The target is a Myb/SANT-like DNA-binding domain-containing protein from the mussel Dreissena polymorpha, and the binder is a single chain of 65 residues. Every structure, and every statement here about better or worse binding, comes from computation and not from experiment.

Target sequence: MEEEDMNESSQCHSWSKKEIDILLELVIENKNLLEGKHGPSVTEANKRKKWQEIVSAINACGVALRTVDTCKKKLRDLKKNARDYLNSFKVPKTGGGKEKKKLWYYDVVLDHIIGRDSPFLHGIAGN

Starting design: MSKIIERRLEHLKGVLLEALQAEEAGEGISLESVVKEIKRFFKDDPDFLRALKLALAEVKKAKAQ

The two are predicted to dock like this:
């Protein structure tokens, strides 16, 4: 007996581990293009092309139909969550703060996308 | 062909068609590069790769018509 295990609503479906793996792998691989400011190939057109490739690979999972905008938002959320996790160890817990659990992707984001010495981790907004 | 493979086939046809349409619109991506990235992440799932191959063939045939 075969059951349909997919409930397709691309905007409401939570991100699977496989989708996040693909997103992070391809963002890391293309970091200079997607987040860099210099180089002859760093153009808005080239960024758009790469995002389309990333979205297509993610959507092949069959979990949802993501868009470029929702993938970009997810990347921002992954970065924020990794940063917040790191910062939870720098703030004393006397004010009723809760322990943050380490999610599997935090080290990947901190080591390879943000960079642990980044001004972004020290409260300075970056591009 | 199982129901799982058939559902994967239909889904993958949609994904590949969008990539093909972007290629035809001059957005700089290629269907081949998209397929390469997909294959990289699903190399250990032979039923998926079979569905991908079938979906690719169907999308290319539909374009030729």
């Amino acid at each position: 007996m075969e059951e349909e295990d997919m409930n397709e609503s691309s905007q409401c479906h939570s991100w699977s581990k496989k989708e996040i793996d693909i997103l992070l792998e391809l963002v890391i691989e293309n970091k200079n293009l997607l987040e860099g400011k210099h180089g002859p190939s760093v153009t808005e057109a080239n960024k758009r092309k790469k995002w389309q490739e990333i979205v297509s690979a993610i959507n092949a999972c069959g979990v949802a139909l993501r868009t470029v905008d929702t993938c970009k938002k997810k990347l921002r959320d992954l970065k924020k969550n990794a940063r917040d996790y790191l910062n939870s160890f720098k703030v004393p817990k006397t004010g009723g703060g809760k322990e943050k659990k380490k999610l599997w992707y935090y080290d990947v984001v901190l080591d390879h996308i943000i960079g642990r010495d980044s001004p972004f981790l020290h409260g300075i907004a970056g591009n | 062909m199982s129901k799982i493979i058939e559902r994967r086939l239909e889904h993958l046809k949609g994904v590949l068609l969008e990539a093909l349409q972007a290629e035809e619109a001059g957005e700089g991506i290629s269907l081949e590069s998209v397929v390469k990235e997909i294959k990289r992440f699903f190399k250990d799932d032979p039923d998926f790769l079979r569905a991908l191959k079938l979906a690719l063939a169907e999308v290319k045939k539909a374009k030729a018509q």

The starting design lays helices 1 and 2 against the target, with a smaller contribution from helix 3. On helix 1, H11 hydrogen-bonds to the backbone of the target's N59 and packs against G62 and L65, L12 rests on A60, and V15 sits against S56 and N59. In the loop before helix 2, I29 covers Q52 and E53. Helix 2 does most of the work: S33 hydrogen-bonds to E53, V34 packs on E53 and S56, I38 on A57 and A60, and R40 forms salt bridges with E25 and E29. F41 packs on I22, E25 and L26 while its backbone hydrogen-bonds to K18, and F42 fills the space beside K18, I22, A60 and C61. F48, on helix 3, also touches A60. One feature looks awkward: the binder's E37 lies close to the target's E29, and both are negative.

### Candidate 1: positions 15, 33 and 40

The substitutions are V to A at position 15, S to E at position 33 and R to Y at position 40. Together they are predicted to be deleterious, and the working design stays as it is. V15 packs on the target's S56 and N59, S33 hydrogen-bonds to E53, and R40 pairs with E25 and E29. The variant has no reliable modelled placement, so its new contacts are unknown. A likely factor is charge: E33 would put a negative group near E53, while Y40 gives up a positive one.

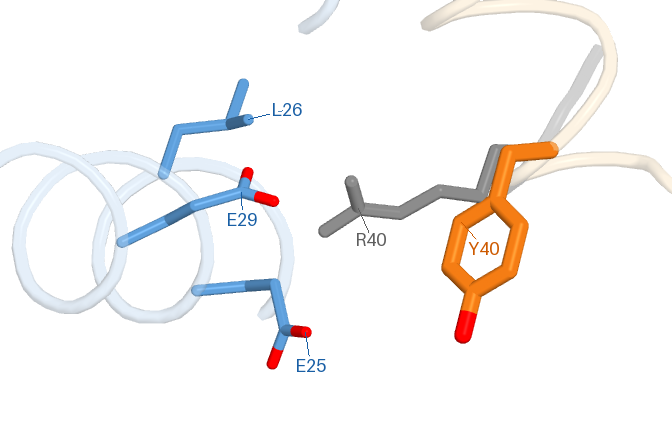
R to Y at position 40, with the old side chain in gray, the new one in orange and the target's E25, L26 and E29 in blue. Only one of the repeated predictions is pictured each time, with dashes for its possible hydrogen bonds; the text counts only contacts that most of the models share.

### Candidate 2: positions 11, 29 and 40

This candidate carries H to L at position 11, I to N at position 29 and R to Y at position 40. Predicted affinity falls sharply, and none of the three is kept. In the working design H11 hydrogen-bonds to the backbone of the target's N59, I29 packs on Q52 and E53, and R40 holds its two salt bridges. The model cannot place this variant dependably. Leucine cannot make the side-chain hydrogen bond that histidine makes, which may be part of the cost.

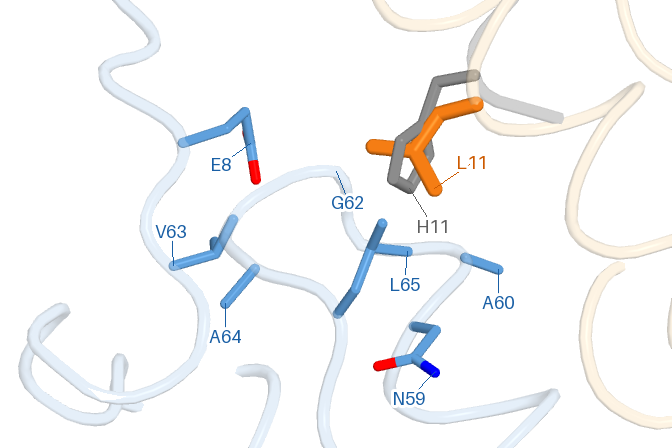
H to L at position 11, laid onto the earlier pose, near the target's N59, A60, G62 and L65.

### Candidate 3: positions 3, 27 and 41

Here K becomes H at position 3, E becomes D at position 27 and F becomes K at position 41. Predicted binding is reduced, so the working design is unchanged. K3 has no steady contact with the target and E27 only grazes K49 and Q52, whereas F41 packs on I22, E25 and L26. No trustworthy pose shows what replaces those contacts. The loss plausibly lies mostly at position 41, where a charged lysine replaces a large aromatic ring, though the trial does not isolate it.

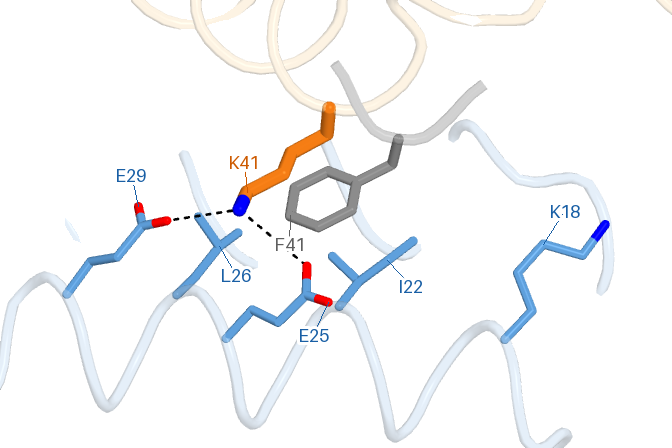
F to K at position 41, with the target's K18, I22, E25, L26 and E29.

### Candidate 4: positions 40, 41 and 42

Three neighbours on helix 2 change: R to A at position 40, F to N at position 41 and F to L at position 42. The set is computed to be strongly unfavorable and is dropped. Before the change, R40 pairs with the target's E25 and E29, F41 packs on I22, E25 and L26, and F42 packs on K18, I22, A60 and C61. The variant's own placement is uncertain. The new side chains are all smaller, and two bulky rings and a positive charge disappear at once, which probably leaves this surface poorly covered.

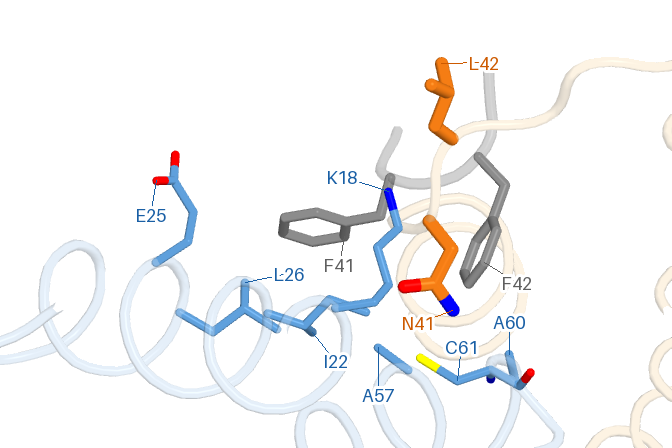
F to N at position 41 and F to L at position 42, laid onto the earlier pose, beside the target's K18, I22, L26, A60 and C61.

### Candidate 5: positions 4, 22 and 48

The substitutions are I to E at position 4, A to L at position 22 and F to E at position 48. Predicted affinity rises by a large margin, and all three are carried forward. I4 had only a marginal contact with the target's E2, and E4 has no steady one. L22 newly packs on Q52, where A22 reached nothing. E48 gives up the packing of F48 on A60. Elsewhere, H11 gains a hydrogen bond to the backbone of G62 and V15 gains contact with A60, while F41 loses its backbone hydrogen bond to K18. These modest exchanges do not explain so large a gain, and the trial cannot say which substitution drives it.

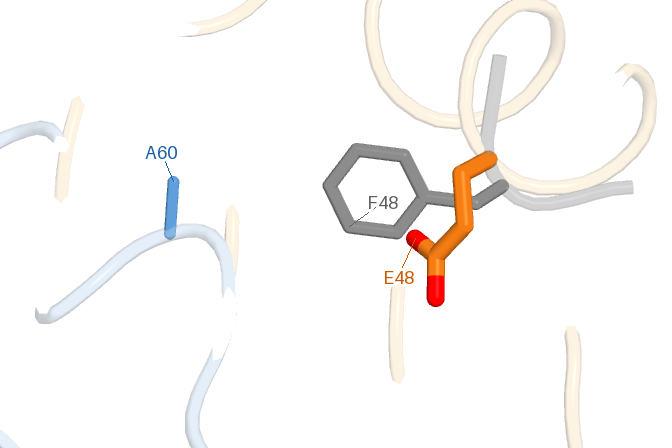
F to E at position 48, with the target's A60.

### Candidate 6: positions 28, 41 and 42

Now G changes to D at position 28, F to K at position 41 and F to H at position 42. This is predicted to be highly deleterious, and the working design stands. F41 packs on the target's I22, E25, L26, A57 and C61. K41 forms salt bridges with E25 and E29 but packs only on L26, and R40 loses its own salt bridge with E25. H42 keeps A60 and C61 and adds a hydrogen bond to the backbone of A57, while D28 still makes only slight contact. The new polar contacts apparently do not repay the lost nonpolar packing.

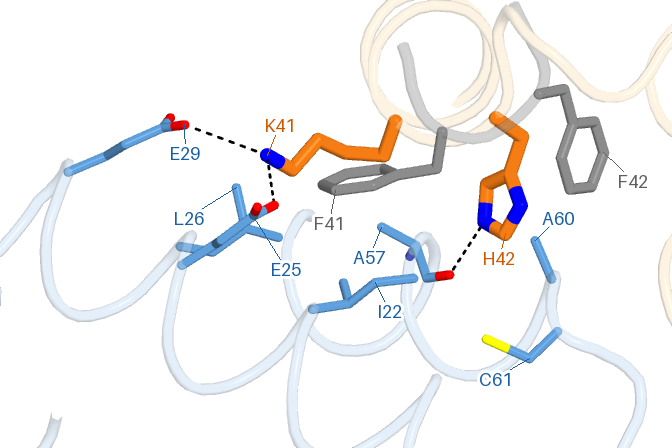
F to K at position 41 and F to H at position 42, with the target's I22, E25, L26, E29, A57, A60 and C61.

### Candidate 7: positions 15, 22 and 40

V to L at position 15, L to A at position 22 and R to K at position 40 are combined. Predicted binding is greatly reduced, and the three are set aside. L15 still packs on the target's N59 and A60 but loses S56. A22 no longer reaches Q52, and K40 keeps the salt bridge with E29 but not the one with E25. H11 also loses its hydrogen bond to the backbone of G62. The result fits an accumulation of small losses, with no single one shown to dominate.

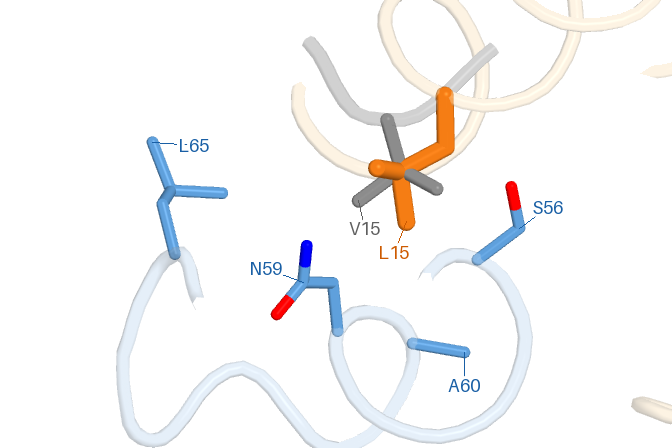
V to L at position 15, with the target's S56, N59, A60 and L65.

### Candidate 8: positions 11, 22 and 29

This candidate has H to Y at position 11, L to S at position 22 and I to S at position 29. It is expected to reduce affinity severely, and the working design is retained. H11 hydrogen-bonds to the backbone of the target's N59 and G62 and packs on V63, A64 and L65. L22 packs on Q52, and I29 on Q52 and E53. The variant yields no pose worth reading for contacts. Two nonpolar side chains become small and polar, a plausible source of lost packing.

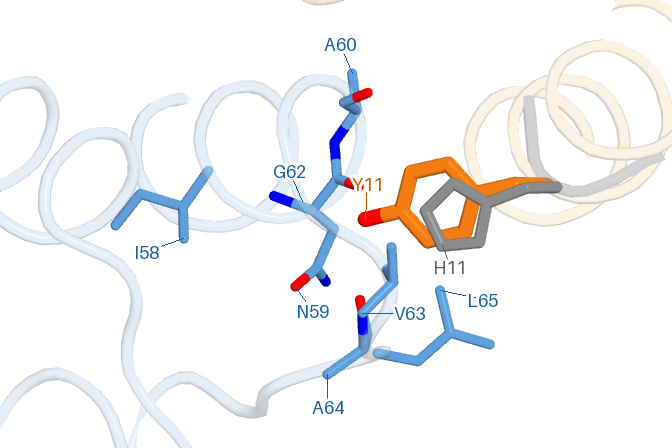
H to Y at position 11, laid onto the earlier pose, with the target's N59, G62, V63, A64 and L65.

### Candidate 9: positions 11's neighbours 12 and 15, and position 40

L to Y at position 12, V to I at position 15 and R to I at position 40 are tried together. Predicted affinity drops steeply, and nothing is carried over. L12 packs on the target's A60, V15 on S56, N59 and A60, and R40 pairs with E25 and E29. How the new side chains sit is not resolved. Isoleucine has no charge to offer the two glutamates, so the lost salt bridges may well contribute, as may the added bulk on helix 1.

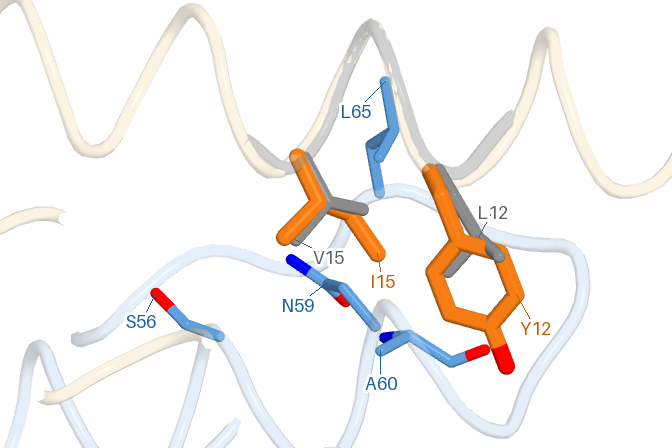
L to Y at position 12 and V to I at position 15, laid onto the earlier pose, with the target's S56, N59, A60 and L65.

### Candidate 10: positions 27, 38 and 41

The changes are E to S at position 27, I to L at position 38 and F to N at position 41. They are computed to be markedly unfavorable, and the working design does not move. E27 lies at the edge, near the target's K49. I38 packs on A60, and F41 on I22, E25, L26, A57 and C61. The prediction gives no firm placement for the variant. Asparagine is smaller and more polar than phenylalanine, so a loss of packing at position 41 is the simplest explanation.

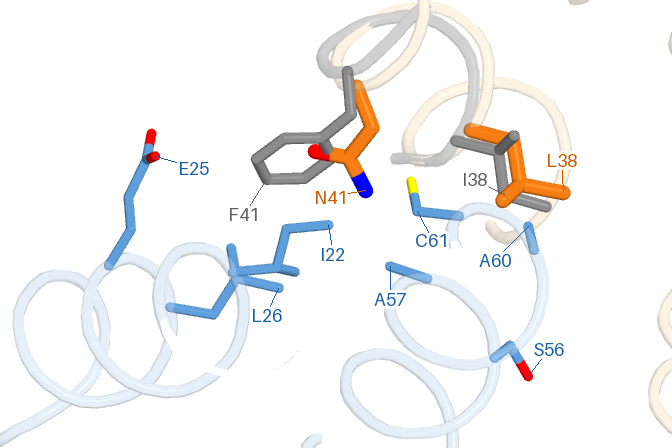
I to L at position 38 and F to N at position 41, laid onto the earlier pose, with the target's I22, E25, L26, A57, A60 and C61.

### Candidate 11: positions 11, 15 and 28

H to T at position 11, V to L at position 15 and G to S at position 28 make up this candidate. Predicted binding is much reduced, and all three are discarded. H11 bonds to the backbone of the target's N59 and G62 and packs on V63, A64 and L65; V15 packs on S56, N59 and A60; G28 only brushes K49. The new contacts cannot be read with confidence. Threonine is polar but shorter than histidine, so it may not span the same contacts.

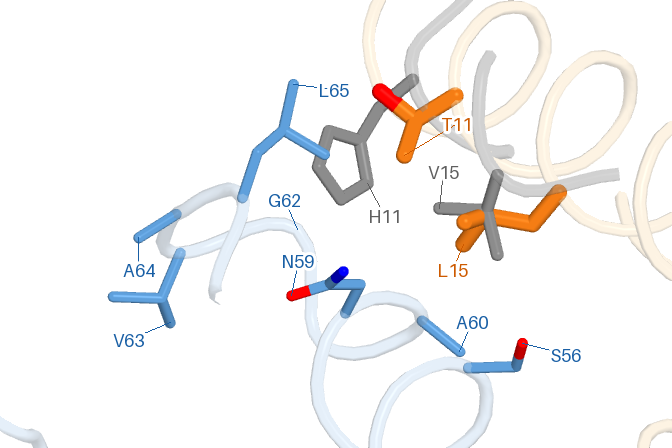
H to T at position 11 and V to L at position 15, with the target's S56, N59, A60, G62, V63, A64 and L65.

### Candidate 12: positions 15, 22 and 33

The substitutions are V to L at position 15, L to D at position 22 and S to H at position 33. The combination is predicted to be strongly deleterious and is not adopted. V15 packs on the target's S56, N59 and A60, L22 on Q52, and S33 hydrogen-bonds to E53. The modelled complex is too uncertain to show their replacements. One probable cost is the larger histidine in place of a small serine that already satisfies E53.

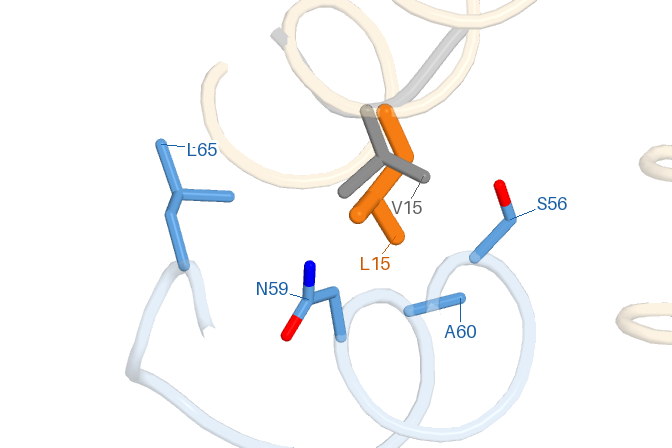
V to L at position 15, laid onto the earlier pose, with the target's S56, N59, A60 and L65.

### Candidate 13: positions 22, 27 and 42

L changes to R at position 22, E to F at position 27 and F to K at position 42. Predicted affinity falls heavily, leaving the working design in place. L22 packs on the target's Q52, E27 has a faint contact with K49, and F42 packs on A60 and C61. No secure pose emerges for the variant. A charged lysine is a poor match for the small, largely nonpolar surface of A60 and C61, which may account for some of the loss.

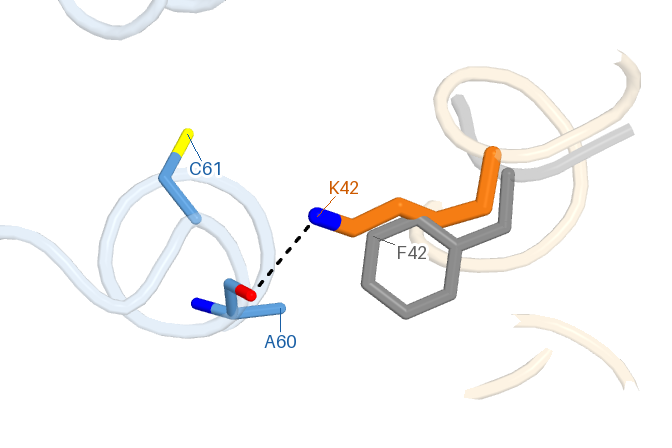
F to K at position 42, with the target's A60 and C61.

### Candidate 14: positions 29, 37 and 40

This time I becomes M at position 29, E becomes I at position 37 and R becomes Y at position 40. Predicted binding is essentially unchanged, and the working design is kept. The binder, however, sits differently on the target. M29 packs on I113, and I37 on L24, I28 and I113. Y40 packs on V27, I28, K31, E35, L75 and K79 and hydrogen-bonds to E35 and K79. Because the whole pose shifts, this result says little about these side chains at the original site.

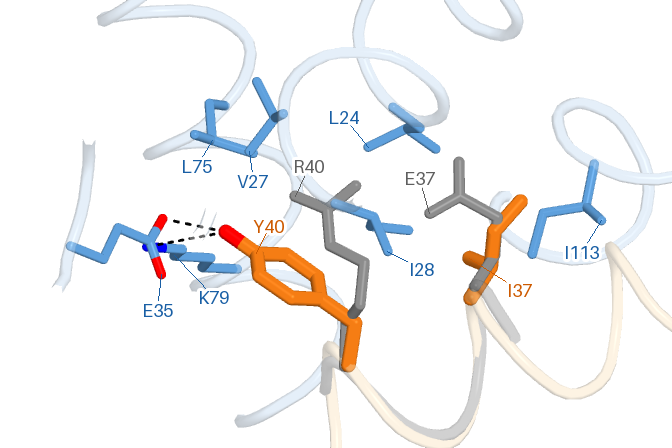
E to I at position 37 and R to Y at position 40 in the new pose, with the target's L24, V27, I28, E35, L75, K79 and I113.

### Candidate 15: positions 19, 28 and 41

A to E at position 19, G to A at position 28 and F to Y at position 41 are introduced. They are expected to reduce affinity by a wide margin, and the working design remains. A19 and G28 make only slight contacts, with the target's S56 and K49, while F41 packs on I22, E25, L26, A57 and C61. The variant's placement is unreliable. Tyrosine keeps the ring but adds a polar hydroxyl, which may sit badly among nonpolar neighbours; E19 could equally be to blame.

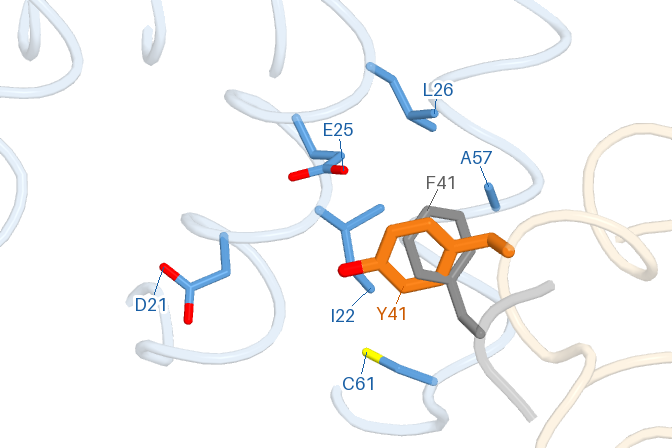
F to Y at position 41, with the target's D21, I22, E25, L26, A57 and C61.

### Candidate 16: positions 22, 40 and 41

The candidate combines L to D at position 22, R to H at position 40 and F to I at position 41. It is computed to be far less favorable, so no change is made. L22 packs on the target's Q52, R40 forms salt bridges with E25 and E29, and F41 packs on I22, E25, L26, A57 and C61. What the new residues touch is left open. Isoleucine is nonpolar but smaller than phenylalanine, so it probably covers less of this surface.

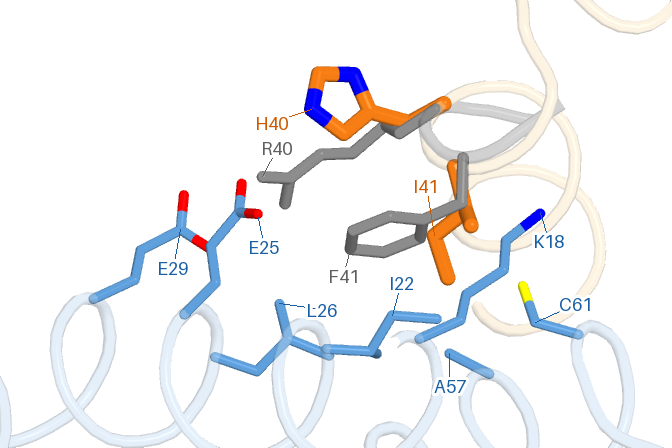
R to H at position 40 and F to I at position 41, laid onto the earlier pose, with the target's K18, I22, E25, L26, E29, A57 and C61.

### Candidate 17: positions 11, 37 and 62

H to N at position 11, E to L at position 37 and A to E at position 62 are substituted together. Predicted binding is improved, and all three join the working design. N11 hydrogen-bonds to the backbone of the target's N59 and A60, giving up the bond to G62 and the packing on V63, A64 and L65. L37 packs on E53 and A57, and position 62 has no steady contact before or after. F41 regains its backbone hydrogen bond to K18, and F42 again packs on K18 and I22. Removing the negative charge of E37 from beside E29 is a plausible contributor, but the three effects are not separated.

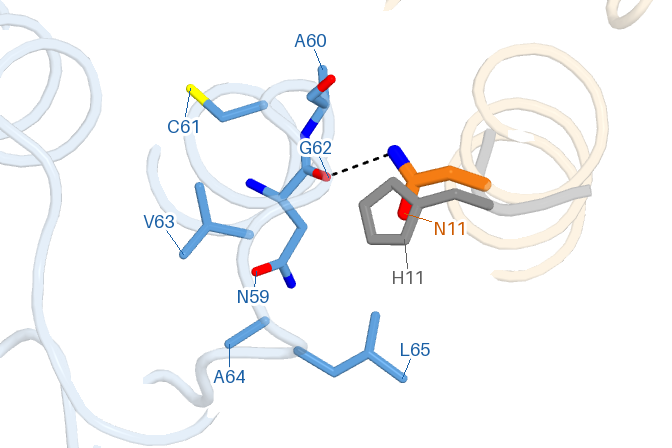
H to N at position 11, with the target's N59, A60, C61, G62, V63, A64 and L65.

### Candidate 18: positions 22, 28 and 37

The substitutions are L to A at position 22, G to I at position 28 and L to M at position 37. Predicted affinity declines, and the working design is unaltered. A22 loses the contact with the target's Q52. I28 gains packing on A45 and K49, and M37 keeps E53 and A57 while adding L26. The contacts gained outnumber the one lost at these positions, so they do not explain the decline.

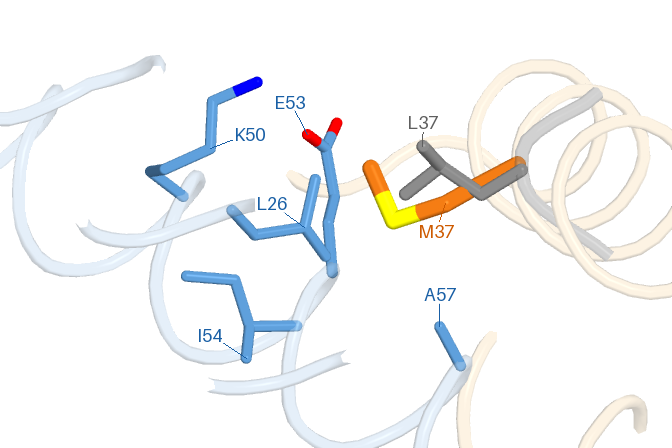
L to M at position 37, with the target's L26, K50, E53, I54 and A57.

### Candidate 19: positions 29, 37 and 40

I to K at position 29, L to Y at position 37 and R to Y at position 40 are exchanged. The set is predicted to be deleterious, and it is not carried forward. The binder again takes up a different pose. K29 makes only slight contact with the target's D21, I113 and I114. Y37 hydrogen-bonds to E25 and packs on I28 and I113, and Y40 packs on V27, I28, K31, E35 and K79, with hydrogen bonds to E35 and K79. With the original contacts abandoned, the decline cannot be assigned to one side chain.

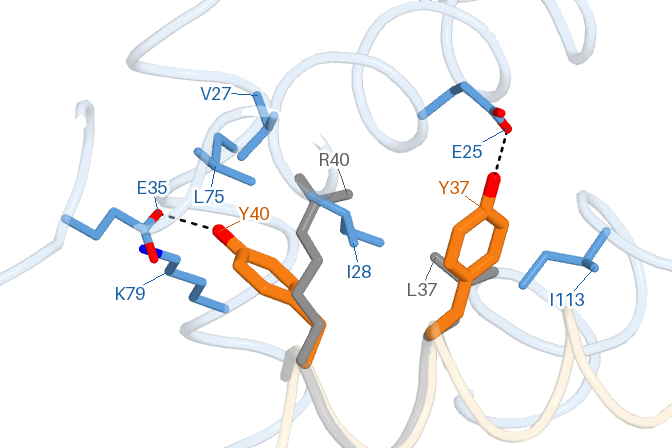
L to Y at position 37 and R to Y at position 40 in the new pose, with the target's E25, V27, I28, E35, L75, K79 and I113.

### The final design

The best design overall is the one formed at candidate 17. It differs from the start by I to E at position 4, H to N at 11, A to L at 22, E to L at 37, F to E at 48 and A to E at 62, and its predicted binding is far better than that of the start.

Final design: MSKEIERRLENLKGVLLEALQLEEAGEGISLESVVKLIKRFFKDDPDELRALKLALAEVKKEKAQ

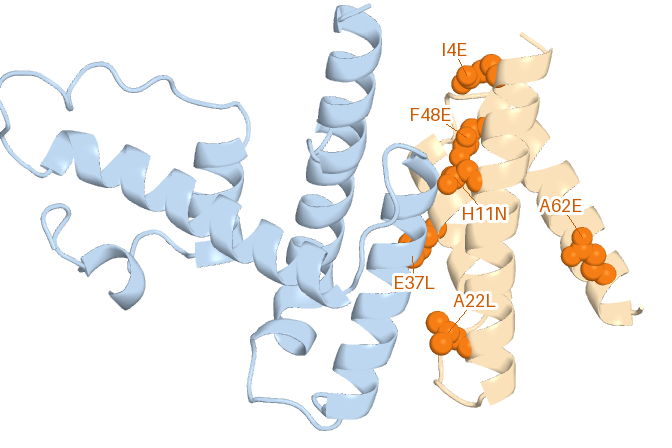
The whole final complex, with the target in pale blue, the binder in pale orange and the side chains changed from the start as orange spheres.

### What this target wants from a binder

The predictions favor a mostly nonpolar helix 2 face with polar contacts around it. At its centre, positions 41 and 42 favor phenylalanine, packed against the target's I22, L26, A60 and C61. Lysine, asparagine, isoleucine and tyrosine at 41, and leucine, histidine and lysine at 42, all appear only in candidates that lose, though always in company. Position 37 favors leucine over glutamate, whose charge lies near E29; methionine and tyrosine bring no gain there.

Position 40 favors arginine, which reaches both E25 and E29. Lysine keeps only one of those salt bridges, and tyrosine twice accompanies a shift to another pose. Serine at position 33, facing E53, is also best left alone, since neither glutamate nor histidine appears in a winning set.

On helix 1, position 11 favors a side chain that can hydrogen-bond to the backbone near N59: histidine serves, and asparagine belongs to the best design. Position 15 favors valine, as alanine, leucine and isoleucine all come with losses. Leucine at position 22 and isoleucine at position 29 suit the surface around Q52, although the evidence for each is shared with other substitutions. Glutamate is tolerated at positions 4, 48 and 62, which make no steady contact in the final design. What the predictions advise against is placing charge or small polar groups in the phenylalanine pocket, or giving up the positive charge that faces E25 and E29.